# Side-chain replacements in a minibinder against a DUF433 protein

## The starting interface

The starting design was a helical minibinder of 69 residues, set against a DUF433 domain-containing protein from Actinomycetota. It lay mainly along the target's arginine-rich C-terminal helices. All structures and binding effects described here were computed, and none was measured in a laboratory.

Target: MLPDVAPEPVPLMTDPDGVVRVGSTRVTLDTVVAAFRTGATAEEIAQQYPTLELADIYAVITYYLRHRGEVEEYLRVREREAAEVRAENEARFDPVGIRERLLARRNG

Starting binder: SNFYVEQIKTILEIMIELGLDEAKELYEKFEESNYELDEEQIEELKALMKEEGFDEEEIDFLFKYYYQQ

Modelled complex:
């Protein structure tokens, strides 16, 4: 007789900013997938991120493998948005511009 | 290697060059902690930046992805 097997939810939660995180931790889907892509085992990932439960890591890897296109598109969008923020940061906080602003306040 | 750490270092170094003693104190604290900043240290940096004329939108933008990396 097979046991009564209920569906088990994937331990992925989307925060208000649209960032997908693992379980109740602040570790991102991005982090787990990146580690997996570079050849880390779930056990190695658990050692690197002690707040993660091993079962959750396996569930996330399984989800990625079954939804590869969707997850990779999510990660691509995230990477593009992060790069845009970094570029704007460099423009806003350019060292020459900062120096000129601070000098102007002192000389004025 | 952290993009935001290097930006913070650059801002503080410019302020120190211009004679801001408060920036020197923060710089030394942050170097001692290897730029593993707690909430209090981030608020100290934000407060110093406000005093020096950075508005809240600029300051928030600097830290927008600091915790998401």
């Amino acid at each position: 007789m097979l046991p009564d097997v209920a569906p088990e939810p994937v331990p992925l939660m989307t925060d208000p900013d649209g960032v997908v995180r693992v379980g109740s931790t602040r570790v991102t889907l991005d982090t787990v997938v990146a580690a997996f892509r570079t050849g880390a085992t779930a056990e190695e990932i658990a050692q690197q991120y002690p707040t993660l439960e091993l079962a959750d890591i396996y569930a996330v890897i399984t989800y990625y493998l079954r939804h590869r296109g969707e997850v990779e598109e999510y990660l691509r969008v995230r990477e593009r948005e992060a790069a845009e923020v970094r570029a704007e940061n460099e423009a806003r906080f350019d060292p020459v511009g900062i120096r000129e602003r601070l000098l102007a306040r002192r000389n004025g | 290697s952290n993009f935001y750490v290097e930006q913070i270092k650059t801002i503080l170094e410019i302020m120190i060059e211009l004679g801001l003693d408060e920036a020197k104190e923060l710089y030394e604290k942050f170097e001692e902690s290897n730029y593993e900043l707690d909430e209090e240290q981030i608020e100290e940096l934000k407060a110093l930046m406000k005093e020096e004329g950075f508005d809240e939108e600029e300051i928030d933008f600097l830290f927008k992805y600091y915790y998401q990396q």

Binder helix 1 laid Ile11, Ile14 and Leu18 along a hydrophobic strip formed by target Phe93, Pro95, Leu102 and Leu103. In helix 4, binder Phe61 and Tyr65 covered target Val85. Binder Glu17, Glu52, Glu57 and Glu58 formed salt bridges with target Arg99, Arg106, Arg92 and Arg101, respectively. Each round made replacements in the baseline, the best binder up to that point, and was judged against it.

## Helix 4 and the end of helix 3

Round 1 combined p.Glu51Gln and p.Leu62Ala, and the design ranked about level with the baseline, which was kept. Binder Glu51 had made a backbone hydrogen bond to target Arg105, while Leu62 only grazed target Asn89. The variant could not be placed reliably, so its contacts were unknown.

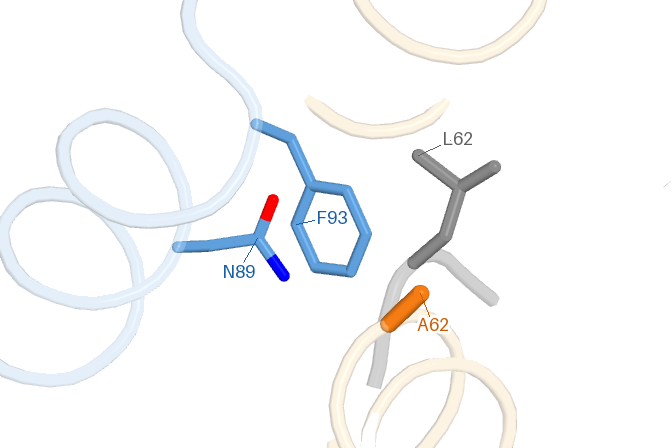
The p.Leu62Ala site, with the old side chain in gray, the new one in orange, and target Asn89 and Phe93 in blue. Each close-up shows one of several predicted models, with close polar atoms joined by dashes; only those that persist from model to model count as bonds in the text.

With p.Tyr65Pro and p.Gln68Leu, round 2 was predicted to bind better and became the baseline. Binder Pro65 still covered target Val85, and position 68 went from glancing contacts to a backbone hydrogen bond with target Arg78. Binder Tyr66 and Gln69 gained contacts with target Arg26 and Arg21, respectively, although Leu20 lost its packing on target Arg106. Proline disrupts helical hydrogen bonding and may have repositioned the binder's tail, but neither replacement was tested alone.

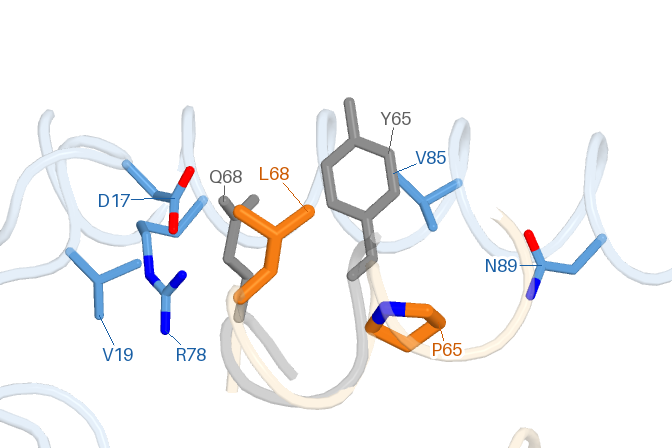
Replacements p.Gln68Leu and p.Tyr65Pro near target Arg78, Val85 and Asn89, with the old binder laid onto the new pose.

Round 3 made p.Leu62Ala alone and ranked far worse. No dependable pose emerged. Binder Leu62 had scarcely reached target Asn89, so the loss may reflect a role in supporting the binder's own fold.

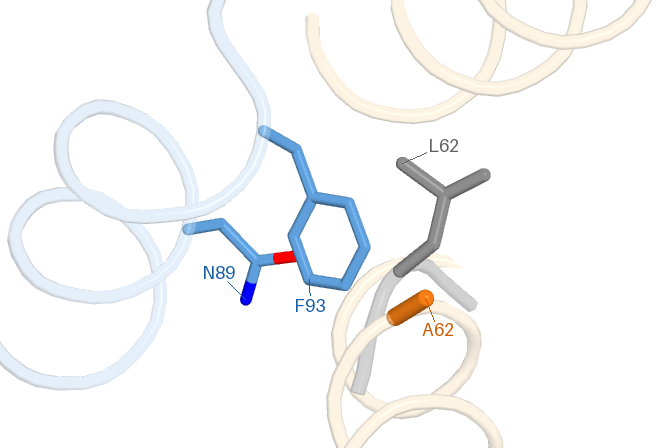
Replacement p.Leu62Ala beside target Asn89 and Phe93.

In round 4, p.Glu57Met gave what was expected to be a weaker binder. The salt bridge to target Arg92 disappeared, and the uncharged methionine found no lasting contact to compensate.

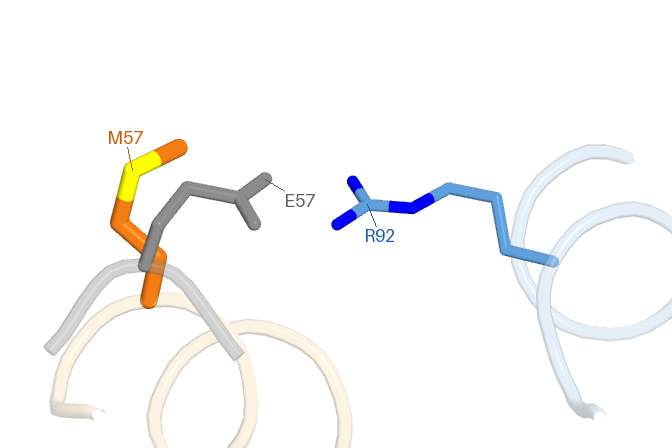
Replacement p.Glu57Met beside target Arg92.

Round 5 brought together p.Glu13Lys, p.Phe61Leu and p.Leu62Ala; it was predicted to bind better, and all three were carried forward. Binder position 13 had no stable target contact before or after. Leu61 kept the packing on target Glu88, Asn89 and Arg92, added Phe93, and made a backbone hydrogen bond to Asn89. Binder Ala62 also met target Phe93, which Thr10 and Ile11 no longer touched. Binder Gly53 gained a backbone hydrogen bond to target Arg101, while Glu57 lost its salt bridge. Two smaller side chains may have let helix 4 settle against the target's aromatic ring. Given round 3, the effect of Ala62 evidently depended on its companions.

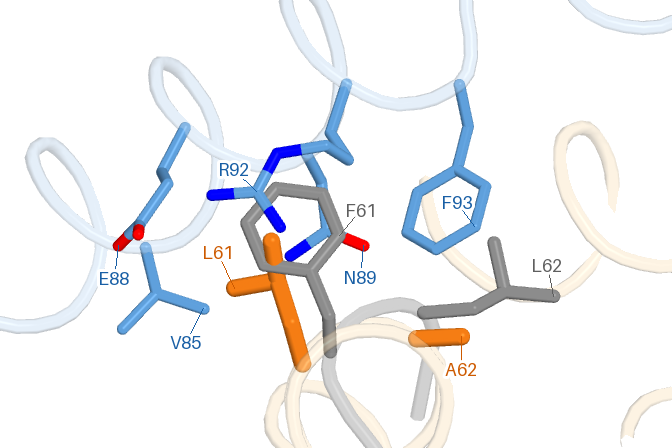
Replacements p.Phe61Leu and p.Leu62Ala among target Glu88, Asn89, Arg92 and Phe93.

The pair p.Glu51Lys and p.Pro65Tyr ranked worse in round 6. Binder Lys51 retained the backbone hydrogen bond to target Arg105, but brought positive charge near it. Tyr65 packed on target Ala82 and Val85, where proline had met Val85 and Asn89, and binder Gln69 lost a backbone hydrogen bond to target Arg26. Either the charge or a displaced tail could have been responsible.

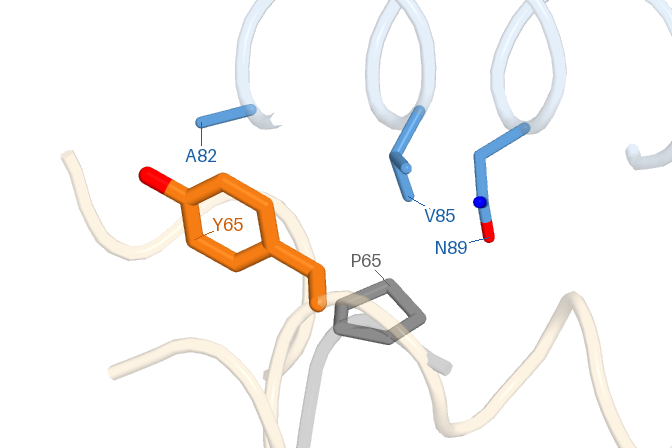
Replacement p.Pro65Tyr near target Ala82, Val85 and Asn89.

## Helix 1, its adjoining loop and the binder's tail

Round 7, carrying p.Leu18Ile, p.Leu20Val and p.Leu68Phe, was predicted to bind far worse. Binder Ile18 preserved the packing on target Leu102, Leu103 and Arg106 but lost the backbone hydrogen bond to Arg106; position 20 remained marginal. Binder Phe68 kept its bond to target Arg78 while shifting from Glu81 to Val85. Binder Gly53 and Phe54 both lost contact with target Arg101. All three positions stayed hydrophobic, which suggested that shape mattered.

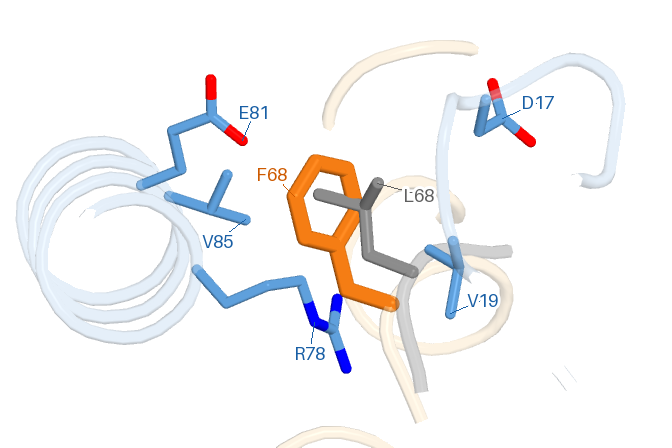
Replacement p.Leu68Phe near target Arg78, Glu81 and Val85.

A much weaker binder was expected from p.Leu20Asn, p.Glu52Arg and p.Leu68Met in round 8. Binder Asn20 lost the faint contact with target Arg106, whereas Met68 extended its packing to target Ala82 and Val85. Binder Arg52 hydrogen-bonded to the backbone of target Leu102, but gave up both the Arg106 salt bridge and the backbone bond to Arg105. Placing a positive charge beside those arginines plausibly outweighed the added packing.

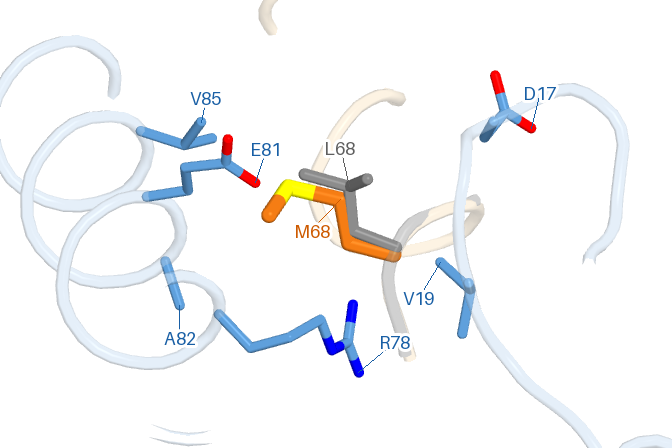
Replacement p.Leu68Met near target Arg78, Glu81, Ala82 and Val85.

Round 9 introduced p.Gln7Met and p.Leu18Gln and ranked far worse. Binder Met7 still touched target Phe93 but lost the amide's hydrogen bond and packing with Asn89. Binder Gln18 touched only target Arg106, leaving Leu102 and Leu103. Each replacement seemed to mismatch its surroundings, one nonpolar beside an amide and the other polar beside leucines.

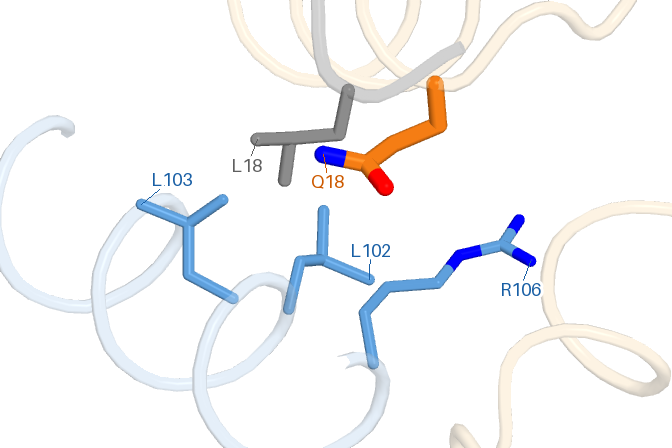
Replacement p.Leu18Gln beside target Leu102, Leu103 and Arg106.

For round 10, p.Tyr66Ile and p.Leu68Ala were predicted to worsen binding. Binder position 66 exchanged a backbone hydrogen bond to target Arg26 for packing on Ala82 and Arg86. The short Ala68 lost the packing on target Glu81 and only brushed Arg78. In helix 1, binder Tyr4 took over target Arg86 and Asn89 from Phe3, and Gln7 lost its hydrogen bond. Loosening the tail may have shifted the whole binder.

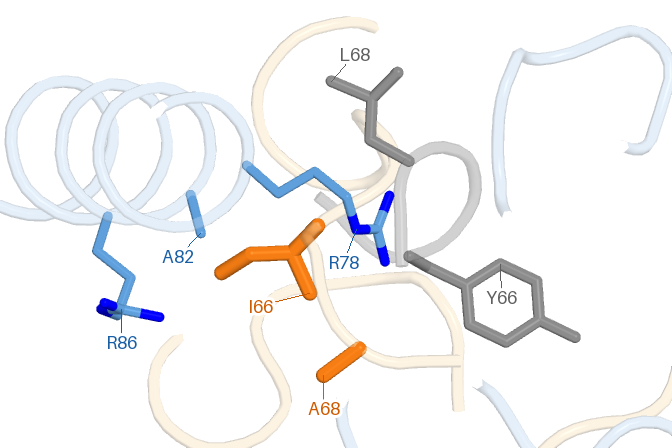
Replacements p.Leu68Ala and p.Tyr66Ile near target Arg78, Ala82 and Arg86, with the old binder laid onto the new pose.

## Around the target's C-terminal arginines

The round 11 design, with p.Leu20Asn and p.Glu58Val, was expected to be a far weaker binder. Binder Asn20 again made no stable contact. Val58 packed on target Ile98 but lost the glutamate's salt bridge to Arg101 and its packing on Arg92. Binder Glu51 and Glu52 also lost their backbone bonds to target Arg105, though Gly53 gained one. The missing charge was a likely contributor, but an effect of Asn20 could not be excluded.

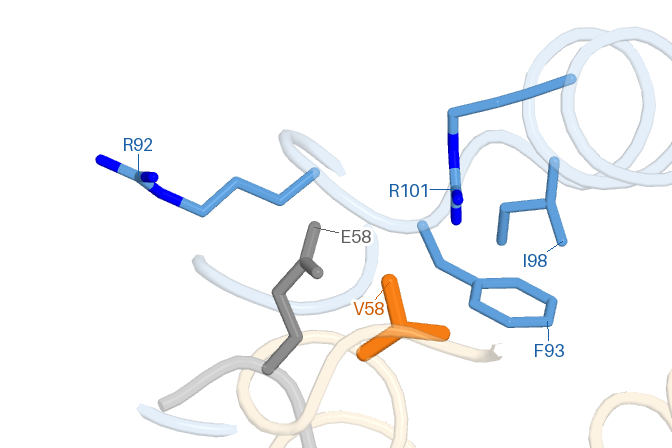
Replacement p.Glu58Val among target Arg92, Phe93, Ile98 and Arg101.

Round 12 paired p.Met49Lys with p.Glu52Val and also ranked far worse. Binder Lys49 lost methionine's slight contact with target Phe93, and a charge here may have disturbed the binder's own packing. Val52 kept the contacts with target Leu102 and Arg105 but could not form the salt bridge to Arg106.

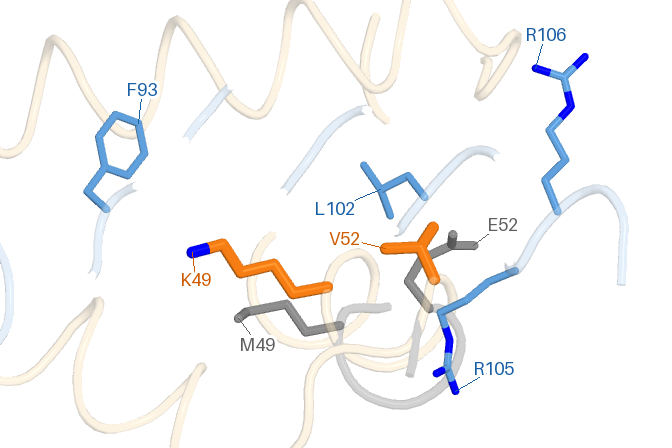
Replacements p.Glu52Val and p.Met49Lys near target Phe93, Leu102, Arg105 and Arg106.

Predicted binding fell sharply in round 13 with p.Glu17Leu, p.Gly53Lys and p.Pro65Ile. The original binder residues had supplied, in order, a salt bridge to target Arg99, a backbone bond to Arg101, and packing on Val85 and Asn89. The variant's placement was too uncertain to apportion the loss, although removing an acid and adding a base would be expected to disfavor this positive surface.

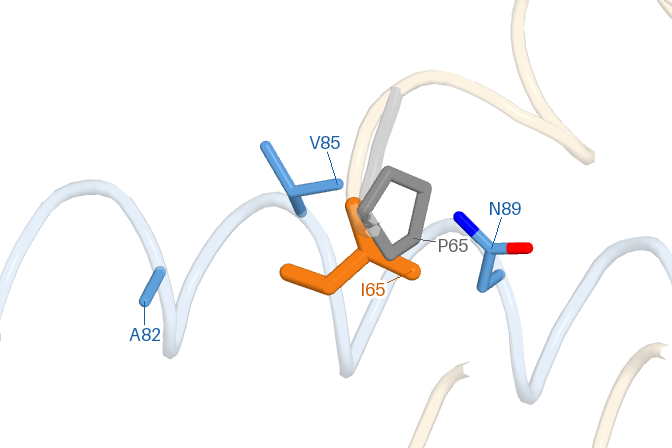
Replacement p.Pro65Ile near target Ala82, Val85 and Asn89.

In round 14, p.Glu52Ser with p.Pro65Phe ranked worse. Binder Ser52 lost the salt bridge to target Arg106 and only skimmed Leu102 and Arg105. Phe65 packed on target Ala82, Val85 and Arg86 but left Asn89, while binder Tyr66 and Gln69 lost their backbone bonds to target Arg26. As in round 6, an aromatic ring at 65 coincided with a less well anchored tail.

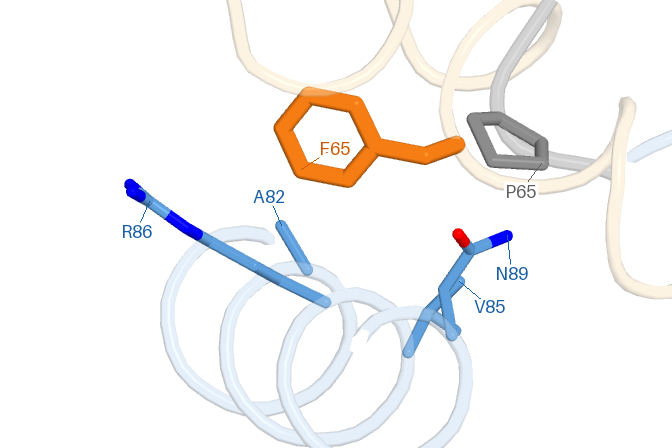
Replacement p.Pro65Phe near target Ala82, Val85, Arg86 and Asn89.

Round 15 tested p.Glu52Phe and p.Lys64Met, which were predicted to bind much worse. Binder position 64 packed on target Val85 either way. Phe52 lay against target Leu102 and Arg105, without the former salt bridge or backbone bond. Binder Ile14 and Met15 also reached target Leu102, but hydrophobic contact apparently could not substitute for the lost polar interactions.

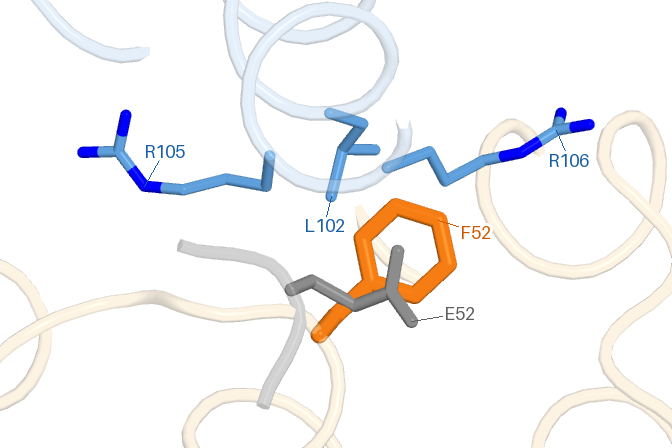
Replacement p.Glu52Phe beside target Leu102, Arg105 and Arg106.

On its own, p.Glu58Lys ranked far worse in round 16, and no trustworthy pose was obtained. Binder Glu58 had packed on target Arg92 and paired with Arg101, so lysine probably turned attraction into repulsion. Together with round 11, this supported a need for an acid here.

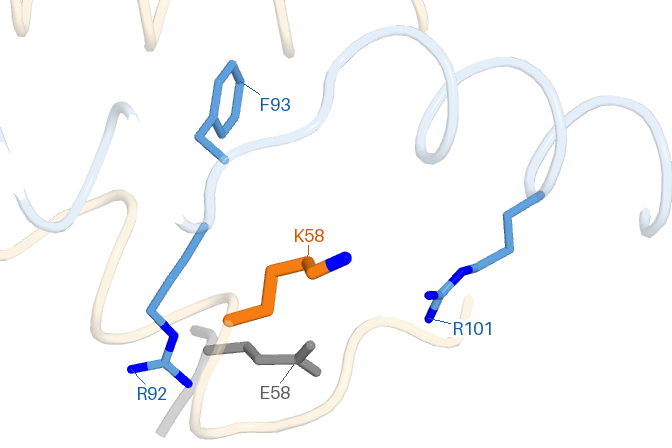
Replacement p.Glu58Lys among target Arg92, Phe93 and Arg101.

## The margins of the interface

Round 17 combined p.Glu51Lys, p.Asp55Pro and p.Tyr66Trp and was expected to be a weaker binder. Binder Trp66 kept the backbone bond to target Arg26 and added packing on it. However, Lys51 lost its hold on target Arg105, Pro55 merely brushed Arg105 instead of Arg101, and binder Gly53 lost its bond to target Arg101. Removing two acids near these arginines may have cost more than the larger ring supplied.

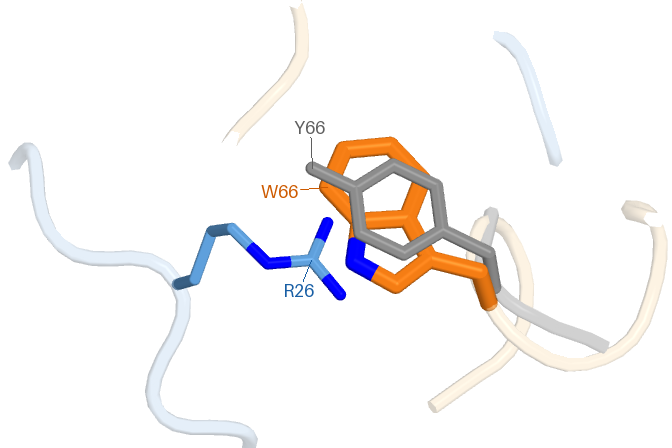
Replacement p.Tyr66Trp beside target Arg26.

In round 18, p.Tyr4Phe was predicted to bind better and was adopted as the baseline. Neither ring held a steady contact with the target. Elsewhere, binder Phe54 gained packing on target Ile98 and Leu18 lost packing on target Arg106. These contacts did not clearly explain why removing a hydroxyl helped, and the effect was presumably indirect.

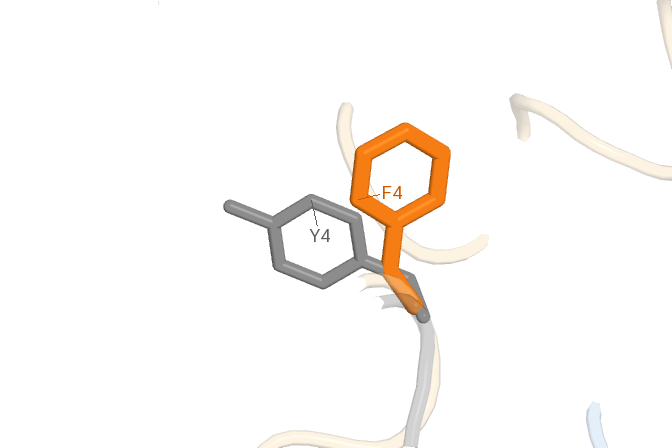
Replacement p.Tyr4Phe, with no target residue close enough to be drawn.

## What the predictions favor at this interface

The round 18 design was the best overall, ranking far better than the start, with a confidently modelled interface. It carried p.Tyr4Phe, p.Glu13Lys, p.Phe61Leu, p.Leu62Ala, p.Tyr65Pro and p.Gln68Leu.

Final binder: SNFFVEQIKTILKIMIELGLDEAKELYEKFEESNYELDEEQIEELKALMKEEGFDEEEIDLAFKPYYLQ

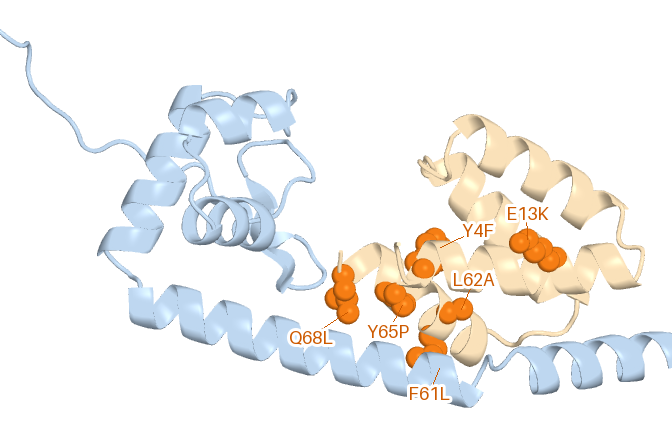
The whole final complex, with the target in pale blue, the binder in pale orange and side chains that differ from the start as orange spheres.

The predictions favored acids facing the target's arginines: binder Glu58 for Arg101, Glu52 for Arg106 and Glu17 for Arg99. Only Glu58 was tested alone, but every design that replaced Glu52 ranked worse. The Glu57 salt bridge helped in the earlier arrangement but was absent from the final one. Backbone bonds from binder positions 51 to 53 further secured target Arg105 and Arg101.

Along the hydrophobic strip, the models favored binder Ile14 on target Pro95 and Ile98, Leu18 on Leu102 and Leu103, and Phe54 on Phe93 and Ile98, with binder Gln7 offering an amide to target Asn89. Helix 4 fared best with compact nonpolar residues: Leu61 together with Ala62 at target Phe93, Pro65 at Val85 and Asn89, and Leu68 at Arg78 and Glu81. Away from direct contact, phenylalanine was preferred to tyrosine at binder position 4.

The predictions argued against positive charge near the target's arginines, trading salt bridges for hydrophobic contact, a polar residue at binder position 18, aromatic rings at 65, and shrinking Leu62 in isolation. Much of this evidence came from combined replacements, so it applies more firmly to the arrangement than to any single residue.